The starting design is a 64-residue minibinder set against an NADPH-dependent FMN reductase from Chloroflexota. Every structure and binding effect described here is a computed estimate that would need confirming by experiment.

Target sequence: MKKPIKILGISGSIRKESYNTLLIMETQKISKDLLENEMHISIYPLNNIPIYNNDLESDFHFPKEVEKFRDLIRDSDALLISSPEYNGSVTGVLKNALDWASRKDNHPTRPLEGKAVAIIGAGGGSGTKNSQKHLQSILIHTKSTIIDNTYVGIEHTWKYVNNNHIDDSNILEKLTKVAQDIYKYCLNEK

Starting binder sequence: VTRFPRISLRILERFRAAGGKPEERRAIRREYLELFLEHLRRSRRSGDDDDDDDLEERLRRLRR

This is the structural model for those sequences.
Amino acid sequence: MKKPIKILGISGSIRKESYNTLLIMETQKISKDLLENEMHISIYPLNNIPIYNNDLESDFHFPKEVEKFRDLIRDSDALLISSPEYNGSVTGVLKNALDWASRKDNHPTRPLEGKAVAIIGAGGGSGTKNSQKHLQSILIHTKSTIIDNTYVGIEHTWKYVNNNHIDDSNILEKLTKVAQDIYKYCLNEK
Amino acid sequence: VTRFPRISLRILERFRAAGGKPEERRAIRREYLELFLEHLRRSRRSGDDDDDDDLEERLRRLRR
């Protein structure tokens, strides 16, 4: 029996009602509705990942939430990262999580090494184009593989959000394309 | 240059409108997967808008 493709969703924003968490949730709903037995998206919040400090790791042992995060990355077929743009760049919480995920352990490769990643974003006044470019540079350094997915960089996201839900057909069409792009990529790698 | 994401959105809308009807939802999902895999096969040969139009018509007939 073939197992569904497993995607780990990561929001670069931890605030309540994050637009970027909402984008991942909307993509998760689309995947569940159209691709339930083919692709599953889970979401891991970064709220409880501690600030990176080398003193917190010892002999390839990491804080509990970091170990869980790293295991989820290893177990996934690809990542879906949705992030706002803070100060023209990636968020501190996202960079911090990636710093933890890039640490060496007992495995022959690091969790991000060779990991396929799809990148999207949403902002208030920014389409997140610059933060997505910076994230790509970070992931090239961690030797991840960036999926060439359809661009999603939503400006003025508050215009499209109603009761923590997105009804805009153009945005939903783009998120559907992102899910399809990830699925197509993962299918071709098998 | 392909309309398959918009076609997919219309299928998603039909799926969601069939809430509470699990047999209909399974049929819609099965039809979608068939069309999606066909779309992926055709996209390897450069997109053709006529192929997308044909897929829309086949969806319409099958979904009756």

Two binder helices lie across two target helices and an adjoining loop. From the binder's first helix, Leu12 rests against target Asp33 and Leu34, while Arg16 forms a salt bridge with Asp33. From its second, Phe36 and Leu40 meet target Tyr183, and Arg29 pairs with target Glu36. Binder Ser8 and Tyr32 both hydrogen-bond to target Gln180. Each mutant is built on, and compared with, the best design so far, called the incumbent.

Q: Would ordering p.Leu9Val/p.Glu23Ala give me a better binder than I have now?

A: Yes, a better binder is predicted, and both changes are kept. In the first helix, Leu9 touched target Ser169 and Leu172; the shorter Val9 touches Leu172 and Glu173. Binder Arg6 loses its salt bridge to that glutamate. Position 23, in the second helix, has no lasting target contact either way. Valine may fit more snugly, but neither change can be credited alone.

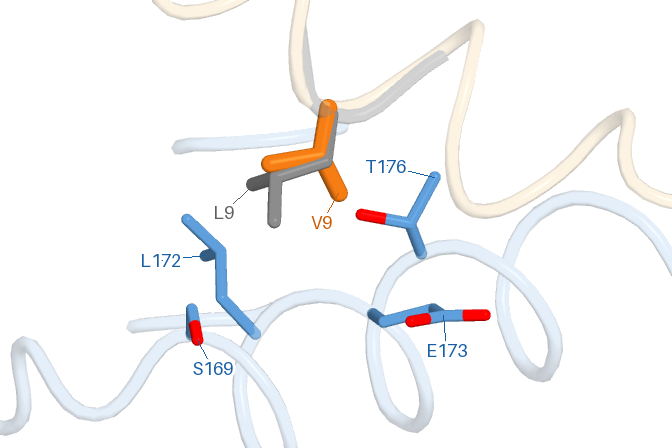
The p.Leu9Val change near target Ser169, Leu172, Glu173 and Thr176, with the old side chain gray, the new one orange and target residues blue. In every panel, a dashed line is a polar contact in that particular model; the text follows the consensus of the predictions, so the two can differ.

Q: Does p.Phe15Val belong under stronger binder, weaker binder or no change?

A: Much weaker binder, by prediction. Both side chains reach target Asp33 from the first helix. Binder Leu12 gains contact with target Ile30, but binder Phe4 leaves target Gln180. The broad ring probably covers this edge of the site in a way valine cannot.

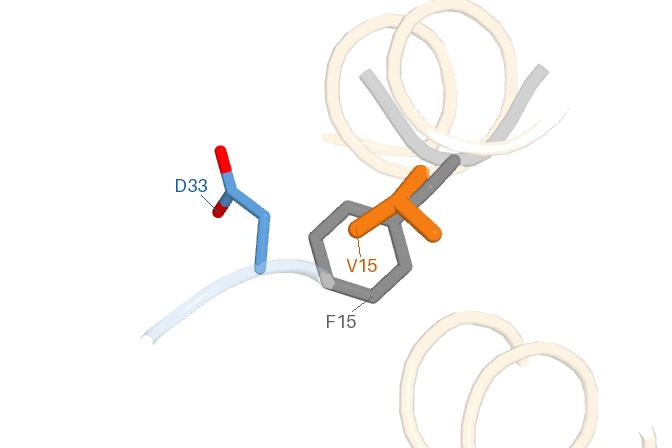
The p.Phe15Val change beside target Asp33.

Q: Which direction does affinity for the target move with p.Thr2Ser?

A: Upward in the model, so Ser2 joins the incumbent. This position lies in the binder's opening loop, where neither residue steadily touches the target. Removing a methyl group might ease the start of the helix, but the contacts do not explain the gain.

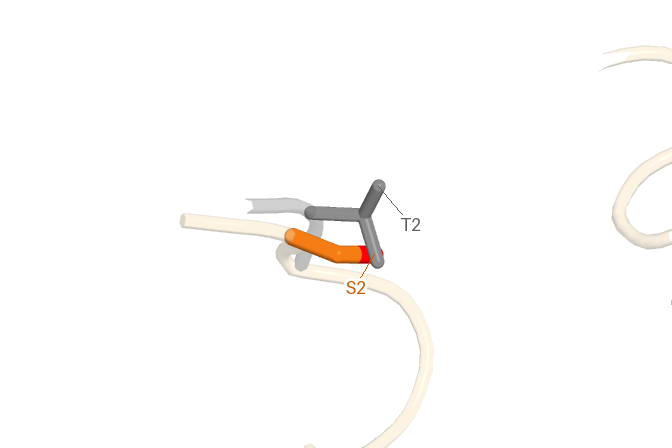
The p.Thr2Ser change, with no target residue close enough to draw.

Q: Would p.Phe36Met/p.Arg44Leu give me a better binder?

A: No, a far worse one is expected. In the second helix, Phe36 spanned target Leu35, Gln180 and Tyr183, whereas Met36 retains only Tyr183. Position 44 just grazes target Asn188 as either residue. Losing the ring that ties the target's loop to its helix is the likelier cause, though the changes are not tested apart.

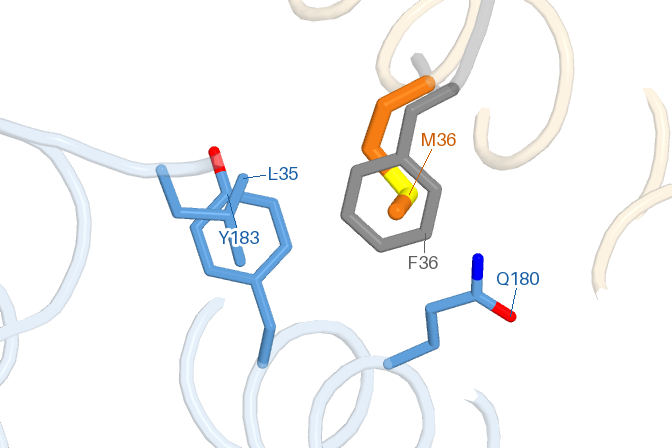
The p.Phe36Met change among target Leu35, Gln180 and Tyr183.

Q: Sort p.Leu12Asn into one of three bins: stronger, weaker or no change.

A: Predicted to be much weaker. Leu12 lay against target Asp33 and Leu34, and with asparagine the binder cannot be placed reliably. A polar amide is presumably costly to bury beside a leucine.

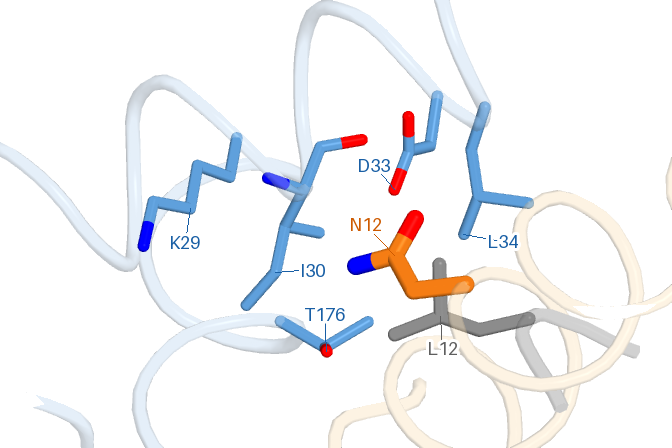
The p.Leu12Asn mutant laid onto the earlier design's pose, near target Lys29, Ile30, Asp33, Leu34 and Thr176.

Q: Which way does affinity move with p.Leu37Tyr?

A: The computed affinity stays about where it is, so Leu37 remains. From the second helix, leucine only brushed target Tyr183 and Leu187. Tyrosine leans on target Glu38 and Tyr183 and hydrogen-bonds to both, while binder Tyr32 loses target Leu35. The new bonds may merely replace bonds to water.

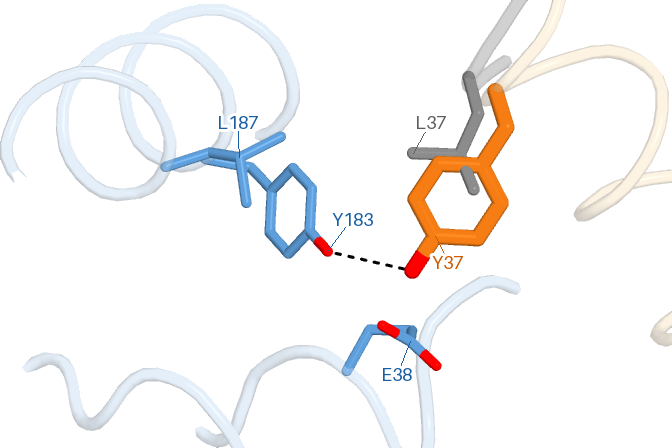
The p.Leu37Tyr change near target Glu38, Tyr183 and Leu187.

Q: Would ordering p.Pro5Val get me a better binder?

A: Yes, the prediction is a better binder, and Val5 is carried forward. Proline touched target Lys177; valine touches Glu173 as well. Binder Val9 now reaches target Thr176, and binder Arg16 adds a salt bridge to target Glu26, although binder Arg6 and Tyr32 lose target Glu173 and Leu35, respectively. Valine restores a backbone NH and may let the first helix settle better against the target.

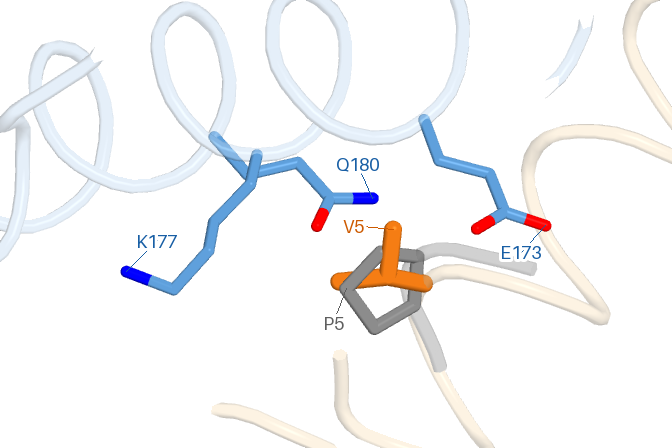
The p.Pro5Val change beside target Glu173, Lys177 and Gln180.

Q: Which bin takes p.Arg64Gln: stronger, weaker or no change?

A: Essentially no change is predicted, and the incumbent stands. The binder's terminal residue makes no lasting target contact, charged or neutral. Binder Tyr32 regains target Leu35, with no evident benefit.

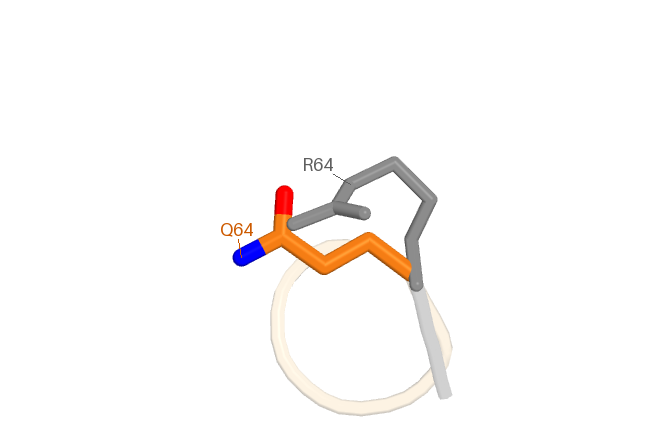
The p.Arg64Gln change, with no target residue within drawing range.

Q: Where does affinity go with p.Ala17Gly/p.Arg58Leu?

A: Downward, as modelled. Neither position, in the first and third helices respectively, steadily touches the target before or after. However, binder Arg16 loses its salt bridge to target Glu26. A flexible glycine next door could loosen the helix, but p.Arg58Leu may also contribute.

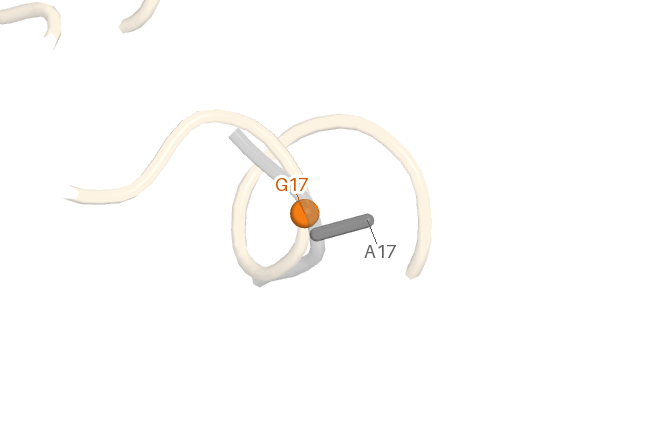
The p.Ala17Gly change, with no target residue near enough to show.

Q: Would p.Phe15Lys give me a better binder than I have now?

A: No, it is predicted to be far worse. Phenylalanine rested against target Asp33; with lysine, no dependable binding arrangement emerges. Although lysine could in principle pair with aspartate, this result and the valine one suggest that the ring's broad nonpolar surface matters more.

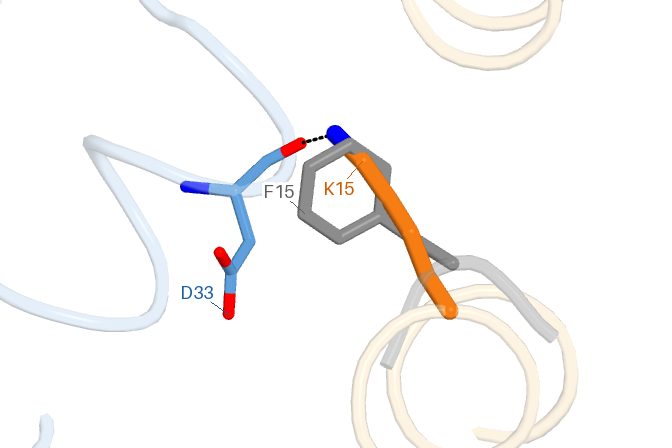
The p.Phe15Lys change beside target Asp33.

Q: Is p.Val5Ile a stronger binder, a weaker binder or no change?

A: A much weaker binder, computationally. Isoleucine keeps valine's contacts with target Glu173 and Lys177. Yet binder Phe4 loses target Gln180, and binder Arg29 loses a hydrogen bond to the backbone of target Lys32. One extra carbon may be enough to nudge the binder out of position.

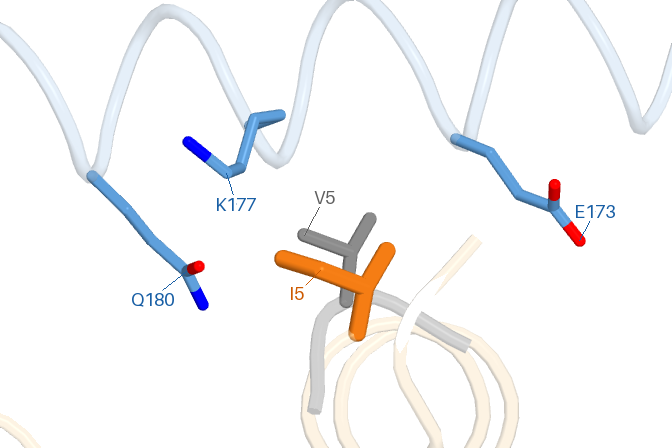
The p.Val5Ile change near target Glu173, Lys177 and Gln180.

Q: Which direction does affinity move with p.Lys21Asn/p.Arg58Leu?

A: Steeply downward, by prediction. Neither the loop position 21 nor the third-helix position 58 holds a target contact, so the interface offers no explanation. Both mutants containing p.Arg58Leu fare worse, but it never appears alone and cannot be singled out.

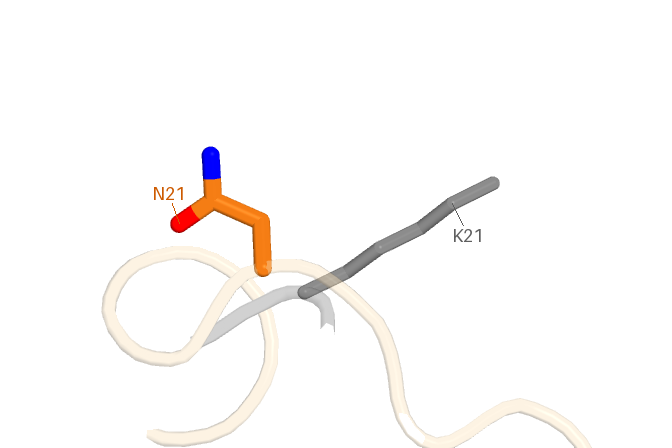
The p.Lys21Asn change, with no target residue close enough to appear.

Q: Would ordering p.Leu33Ile give me a better binder?

A: No, the model expects a far worse one. From the second helix, leucine touched target Glu38. Isoleucine adds target Leu35, but binder Phe4 parts from target Gln180. Branching nearer the backbone may fit poorly against the target's loop.

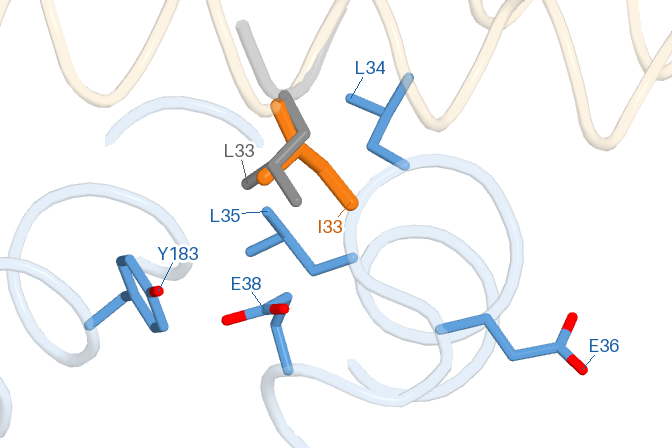
The p.Leu33Ile change facing target Leu34, Leu35, Glu36, Glu38 and Tyr183.

Q: Sort p.Leu12Ala as stronger, weaker or no change.

A: Much weaker, in the calculation. The incumbent's Leu12 reaches target Asp33, Leu34 and Leu172; alanine falls short of Leu172. Binder Phe4 and Ser8 both lose target Gln180, and binder Arg29 loses target Leu34. New contacts from binder Val5, Arg6 and Ile11 do not compensate. Taken with the asparagine result, this suggests that position 12 needs both bulk and hydrophobicity.

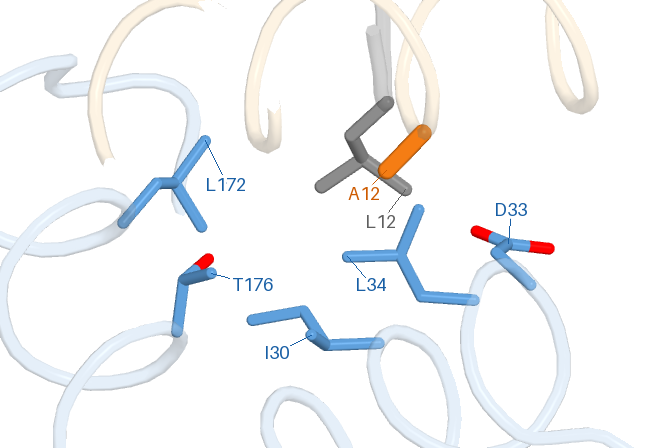
The p.Leu12Ala change among target Ile30, Asp33, Leu34, Leu172 and Thr176.

Q: Which way does affinity move with p.Leu33Met?

A: The predicted affinity falls sharply. Methionine keeps target Glu38 and adds Leu35 and Tyr183, but the links from binder Phe4 to target Gln180 and from binder Arg29 to the target Lys32 backbone disappear. As with isoleucine, extra local contact seems to come at the expense of the overall fit.

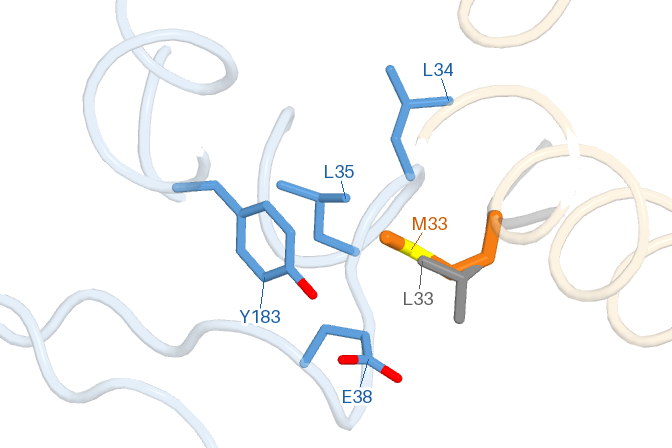
The p.Leu33Met change near target Leu34, Leu35, Glu38 and Tyr183.

The best design overall carries p.Thr2Ser/p.Pro5Val/p.Leu9Val/p.Glu23Ala. It is predicted to bind far better than the start, with a confidently modelled interface.

Final binder sequence: VSRFVRISVRILERFRAAGGKPAERRAIRREYLELFLEHLRRSRRSGDDDDDDDLEERLRRLRR

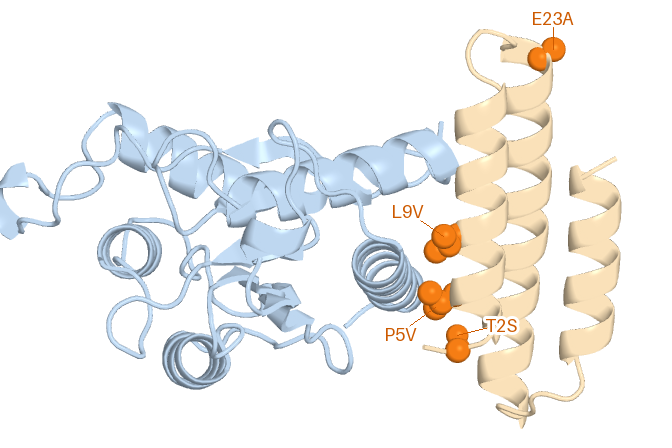
The whole final complex, with the target pale blue, the binder pale orange and side chains that differ from the start as orange spheres.

Against this target, the predictions favor a hydrophobic center: binder Leu12 against target Leu34 and Leu172, Phe15 over target Asp33, and probably an aromatic ring at 36 spanning target Leu35, Gln180 and Tyr183. They favor compact valine at binder position 5, and possibly 9, along the target helix bearing Glu173, and leucine at 33 beside target Glu38. The best model also retains polar links not tested directly: binder Ser8 and Tyr32 to target Gln180, binder Arg16 to target Glu26 and Asp33, and binder Arg29 to target Glu36 and the nearby backbone. The predictions argue against small or polar residues at binder positions 12 and 15, isoleucine at 5, and isoleucine or methionine at 33. Added contacts alone do not ensure better predicted binding, and positions away from the interface are not always safe to change.